The target is a DUF2922 domain-containing protein from Bacillaceae, or possibly one domain of it.

Target sequence: MTKQLQLGFRTAEGGSMTLNIDHPVEPANAEQVSLVMDTIIEEEVFFTSTGAPLEKRSARLVERHVEDIELI

Its site combines a helical face (including Q32, L35, V36, T39, I40 and E43), strand residues such as L5 and I21, and loops carrying P24, V25, E44, V45 and F46. Our binder is an antibody Fv.

Starting design: VH: QVQLVQSGAEVKKPGSSVKVSCKASGGTISILVISWVRQAPGQGLEYLGEVRPSDGTPNYNKKFKGRVTITADKSTSTAYMELSSLRSEDTAVYYCARSLKYGDLKLQPFAYWGQGTMVTVSS VL: DVVMTQSPLSLPVTLGQPASISCRSSQSLLDSYGYYDLNWFQQRPGQSPRRLIYKASKRSSGVPDRFSGSGSGTDFTLKISRVEAEDVGVYYCMQDLQLPYTFGQGTKLEIK

Co-folded model of the target and the binder:
Amino acid sequence: MTKQLQLGFRTAEGGSMTLNIDHPVEPANAEQVSLVMDTIIEEEVFFTSTGAPLEKRSARLVERHVEDIELI
Amino acid sequence: QVQLVQSGAEVKKPGSSVKVSCKASGGTISILVISWVRQAPGQGLEYLGEVRPSDGTPNYNKKFKGRVTITADKSTSTAYMELSSLRSEDTAVYYCARSLKYGDLKLQPFAYWGQGTMVTVSS
Amino acid sequence: DVVMTQSPLSLPVTLGQPASISCRSSQSLLDSYGYYDLNWFQQRPGQSPRRLIYKASKRSSGVPDRFSGSGSGTDFTLKISRVEAEDVGVYYCMQDLQLPYTFGQGTKLEIK
């Protein structure tokens, strides 16, 4: 719920694809994440308007914190 | 080429336990998952559960909770399924299958299957 | 648990003719990545299951292009454009959206 692994790829014609993975394995392992991204490219299951992912570009572990402020 | 090789057929008495092994070729990688599925004679397929050999994390079908234990040996890339308190209804072919998953992302779902292990439970 | 229902359960087909197998799920199989987590397996007599299709429409490597998968939401279809003798067997759909993973009852394809 609170953490996502954010994977960035290059697609054709300078395009990009971002895939957000809920419930990433922790701690993040660079070799495992790289293997996941390589497998995504090899399987060709994800497509964008600029085509399939061609290259790995970035990986980030993203965590969102929300604190409600009660209004008076 | 990925291959899954299972242990041989077993004949068991009611009330006993059986442990079936499944060795995956190609070693252990961190996104590999071995699942177990059974098929009673003339019947369909039924999922039992799975394990990630890299860290030993299992998931079970709650229908079999308490009777099934699924484990793995990372160094040999082997998964094990143990079913206890056997009944005649547990007579089935038990298959292992290989997936690649990361979290809830299914990269290669059930892409390779073992040859099956016949388990016969006779009274 | 997600219930998977196949129809027909028995499918006699003339060689060279098309075949179509339906699979319905008790809830949507749409995952958070925008794909349907629906798989098709073929089990030839005396053999282990073989994956034909995953993510509803993606053909596995080595599977002939006469096999195709389609569908969305809760309704999915496996089609064989021209049935061959080697296609005899039982076909299963399976969802892997949520645990426990569940299979349809199977469809027995026979040559008549």

Binder residues are marked VH or VL, unmarked residues are the target's, and numbering runs sequentially along each chain. Every structure and outcome here is computed, with nothing measured at the bench. Each round makes a substitution in the best design so far, which we call the reference.

Is binding lost with VH Y102→L? Yes, predicted binding declines. This CDR-H3 tyrosine lies against L5, I21, P24, V25, Q32 and V36, and hydrogen-bonds to the V25 backbone. Leucine reaches only I21 and F46, the pose shifts, and VH S30 lets go of Q32. We keep the tyrosine.

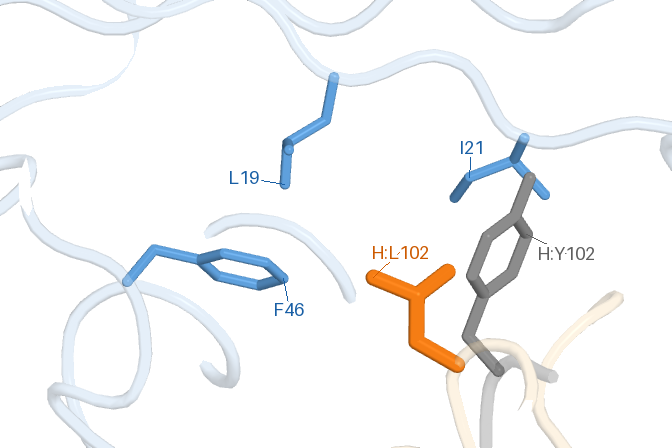
VH Y102→L near L19, I21 and F46, with the old binder laid onto the new pose, the old side chain gray, the new one orange and target residues blue. The close-ups each come from a single predicted structure, whose polar contacts are dashed; the text counts only contacts that most of the models share.

Where does VL K58→N land relative to the reference? About on par. In CDR-L2, the shorter asparagine still touches V45 but gives up lysine's hydrogen bond to the E44 backbone, which suggests that this bond contributes little. With nothing gained, lysine stays.

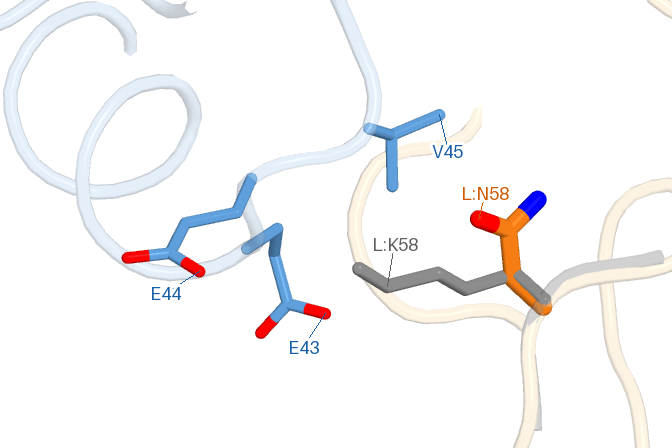
VL K58→N beside E43, E44 and V45.

What happens to binding when the binder carries VL Y35→W? It is predicted to stay about level. Like tyrosine, tryptophan at this CDR-L1 position rests on V45 and F46 and hydrogen-bonds to the V45 backbone. The larger ring finds no new partner, and the reference stands.

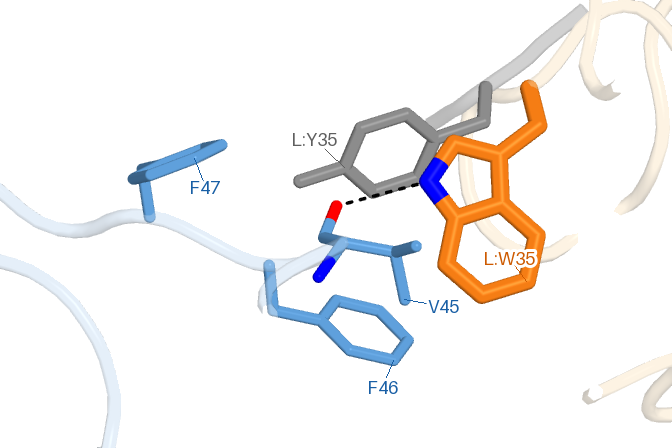
VL Y35→W beside V45, F46 and F47.

If we swap in VH Y102→R, does the binder hold on any differently? Yes, its predicted hold is far weaker, so tyrosine remains. The variant cannot be placed reliably, leaving no new contacts to read. Plausibly, a charged group is costly to bury in the largely nonpolar pocket that tyrosine fills.

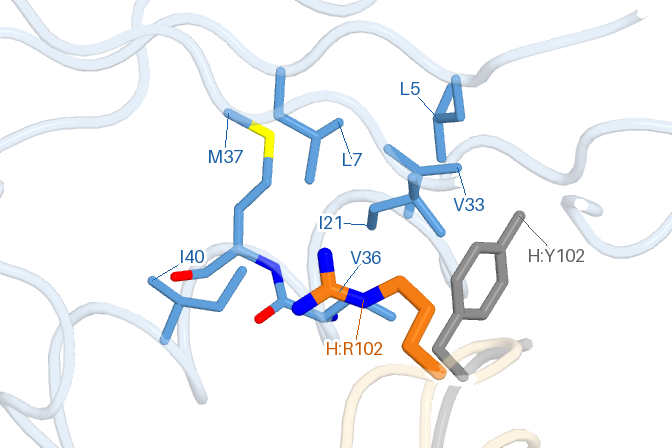
VH Y102→R laid onto the earlier design's pose, among residues including L5, I21, V36 and I40.

Could VH Y102→A weaken the interaction? Unlikely; it is expected to stay similar. Alanine keeps only I21 and V36 of tyrosine's partners, but VH R52 now meets V25, and VH D104 forms a backbone-to-backbone hydrogen bond with D22. A very small residue may let its neighbours settle in and compensate. The reference is unchanged.

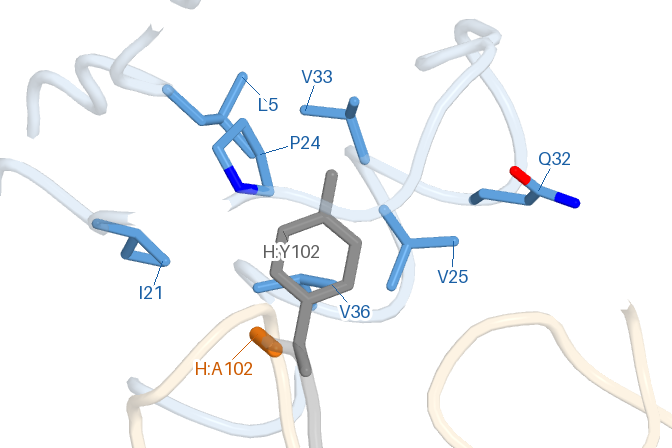
VH Y102→A among residues including I21, P24, V25 and V36.

What is the predicted effect of VL K55→V on binding? Positive. Both residues touch V45 from CDR-L2, so the contacts alone do not explain the gain. One reading is that valine suits a nonpolar neighbour and spares the cost of drawing a charge partly out of water. This variant becomes the reference.

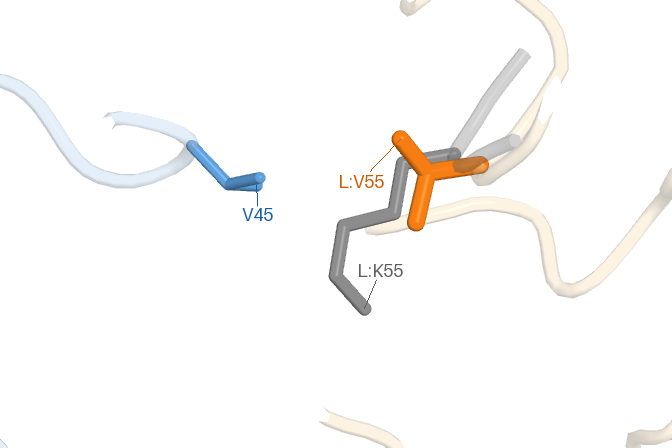
VL K55→V beside V45.

Is binding lost with VH L107→F? Yes, modelled binding falls. Phenylalanine meets the same helical residues from CDR-H3 as leucine: V36, T39 and I40. Elsewhere, VL Y54 loses its hydrogen bond to E43, and VH D104 gains a backbone bond to D22 while bringing the two negative charges close. The bulkier ring may be nudging the interface out of place. We keep leucine.

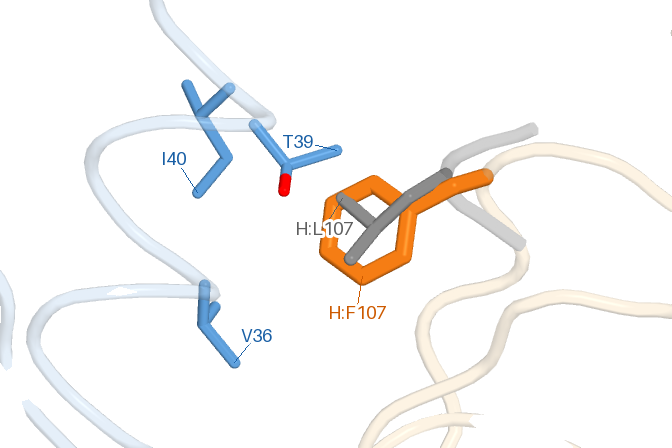
VH L107→F against V36, T39 and I40.

Where does VH Q108→H land relative to the reference? Below it, so glutamine stays in CDR-H3. Both side chains touch E43 and hydrogen-bond to it, but with histidine, VH L107 loses V36 and VL Y33 loses F46. Perhaps the rigid ring makes that bond at some cost to nearby packing.

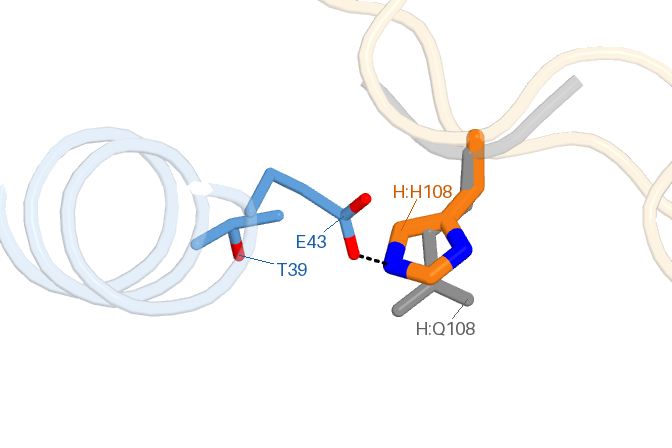
VH Q108→H beside T39 and E43.

What happens to binding with VH I29→R? In the prediction, it hardly moves. This CDR-H1 residue leans on L35 either way, and arginine's long carbon stem can presumably stand in for isoleucine while its charge stays in water. The reference stands.

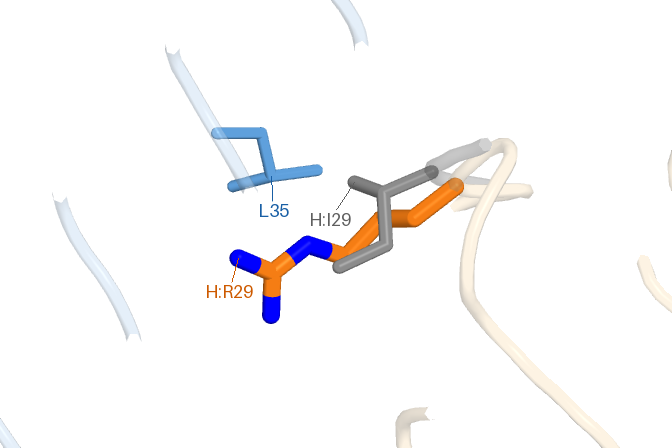
VH I29→R beside L35.

If we swap in VH Y102→I, does the grip change? Yes, the modelled grip is much weaker. Isoleucine retains L5, I21 and V36, but loses P24, V25, Q32 and the backbone hydrogen bond. VH D104 bonds to D22, as with alanine, though now their like charges sit close. A mid-sized aliphatic residue may be too short to replace tyrosine yet too bulky to allow a comfortable adjustment. Tyrosine stays.

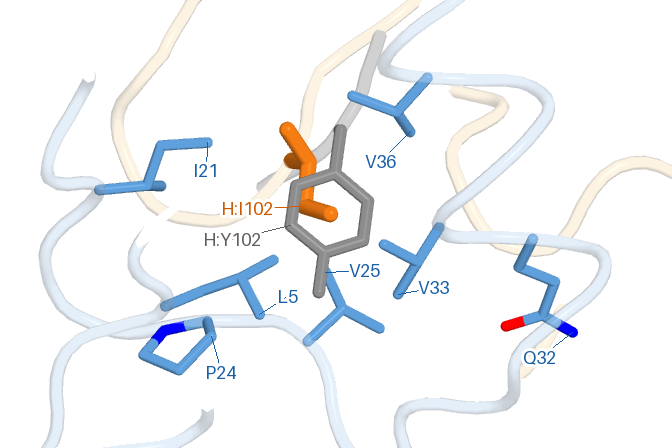
VH Y102→I among residues including L5, I21, V25 and V36.

Could VH I29→Y weaken the interaction? Probably not; computed binding is similar. Tyrosine lies against L35 just as isoleucine and arginine do, so this contact seems undemanding about chemistry. We continue with isoleucine.

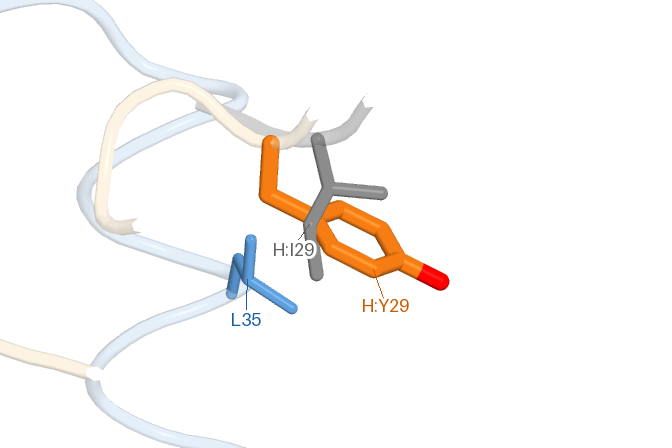
VH I29→Y beside L35.

What is the expected effect of VH Q108→G on binding? Negative. With no side chain, glycine only grazes E43 and loses the hydrogen bond to it. VL Y35 also leaves V45 and bonds to the F47 backbone instead. Glutamine, which we keep, may help hold this edge of the interface in register.

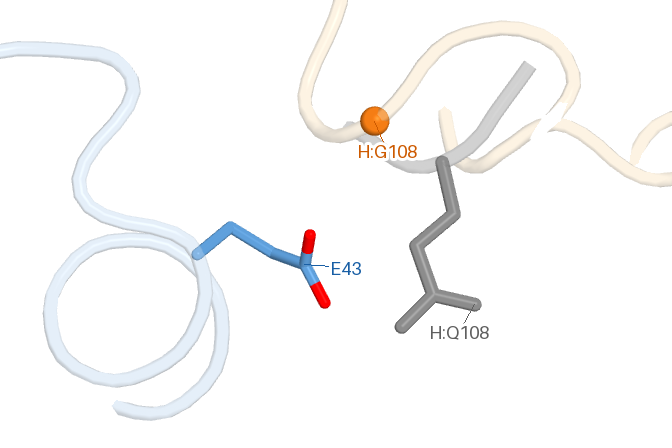
VH Q108→G near E43.

Is binding lost with VL Y35→N? No, it is predicted to improve. Yet asparagine only brushes V45 and F46, giving up tyrosine's packing and backbone hydrogen bond, while VL K58 picks up contact with V45. These contacts do not readily explain the gain; possibly a large ring fits this loop less comfortably than a small amide. The substitution joins VL K55→V in the reference.

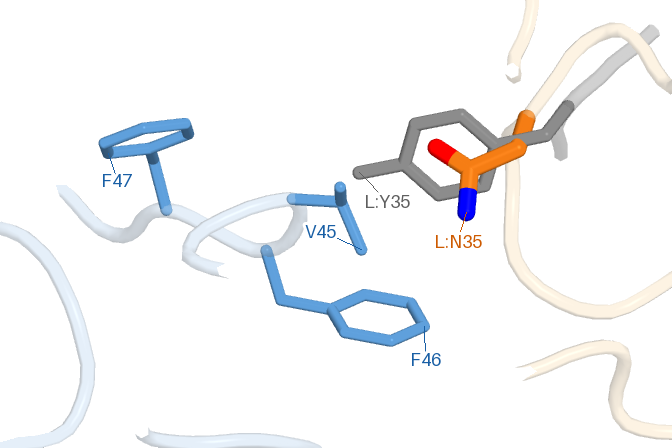
VL Y35→N beside V45, F46 and F47.

Where does VH L107→W land against this reference? Far below it. Tryptophan keeps leucine's partners, adds E43 and F46, and hydrogen-bonds to T39, while VL Y33 loses I21. Extra contacts need not mean a better fit. Phenylalanine does harm here and tryptophan does more, which suggests a size limit against the helix. Leucine stays.

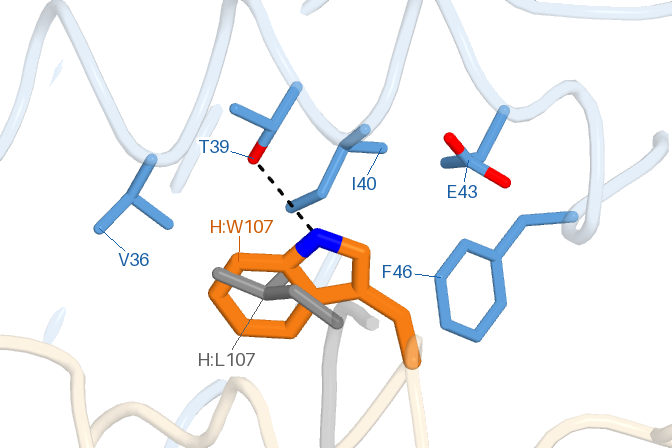
VH L107→W among V36, T39, I40, E43 and F46.

What happens to binding with VH Q108→G, now that VL N35 is in place? It is again predicted to deteriorate. Glutamine's bond to E43 disappears, and glycine makes no lasting contact with the target. The penalty in both backgrounds suggests that glutamine matters in its own right, and we retain it.

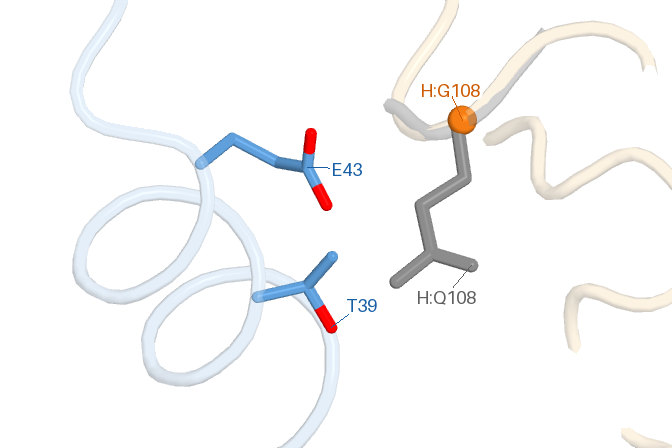
VH Q108→G near T39 and E43.

If we swap in VL N35→Q, does the binder hold on differently? Yes, it is predicted to hold on better. Where asparagine only skims the loop, glutamine hydrogen-bonds to the V45 backbone and rests against F46. Its extra methylene apparently restores the reach without aromatic bulk. We carry it forward.

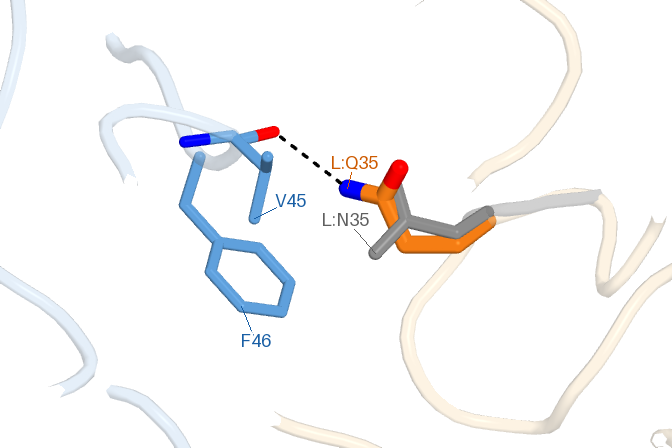
VL N35→Q beside V45 and F46.

The best design overall therefore carries VL Y35→Q/VL K55→V. It ranks far above the start, and its interface is predicted with moderate confidence.

Final design: VH: QVQLVQSGAEVKKPGSSVKVSCKASGGTISILVISWVRQAPGQGLEYLGEVRPSDGTPNYNKKFKGRVTITADKSTSTAYMELSSLRSEDTAVYYCARSLKYGDLKLQPFAYWGQGTMVTVSS VL: DVVMTQSPLSLPVTLGQPASISCRSSQSLLDSYGQYDLNWFQQRPGQSPRRLIYVASKRSSGVPDRFSGSGSGTDFTLKISRVEAEDVGVYYCMQDLQLPYTFGQGTKLEIK

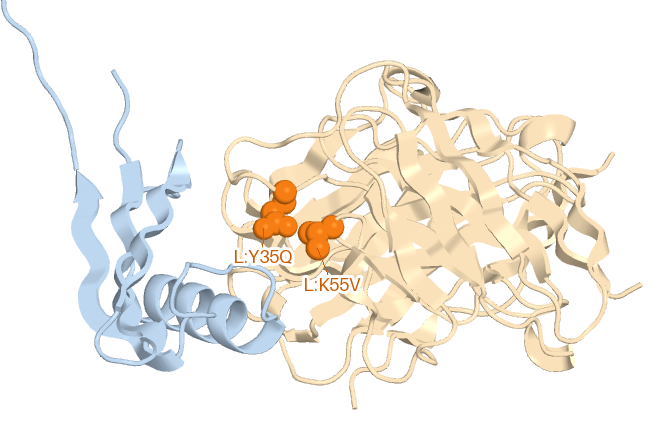
The whole final complex, with the target pale blue, the binder pale orange and the side chains of VL Y35→Q/VL K55→V as orange spheres.

So what does this target want from a binder? The predictions favor a well-fitted, largely nonpolar CDR-H3 core: VH Y102 spanning the pocket and bonding to the V25 backbone, and leucine at VH 107 against the helix. VH L105, never varied, accompanies them on I21, I40 and F46. Around this core, they favor flexible, neutral amides, with VH Q108 reaching E43 and VL Q35 reaching the V45 backbone, and a small hydrophobic residue at VL 55 beside V45. VH 29 and VL 58 tolerate the substitutions tried.

And what should we avoid? The predictions count against aromatic bulk at VH 107, histidine or glycine at VH 108, and leucine or especially isoleucine and arginine at VH 102, where alanine is tolerated but brings no gain.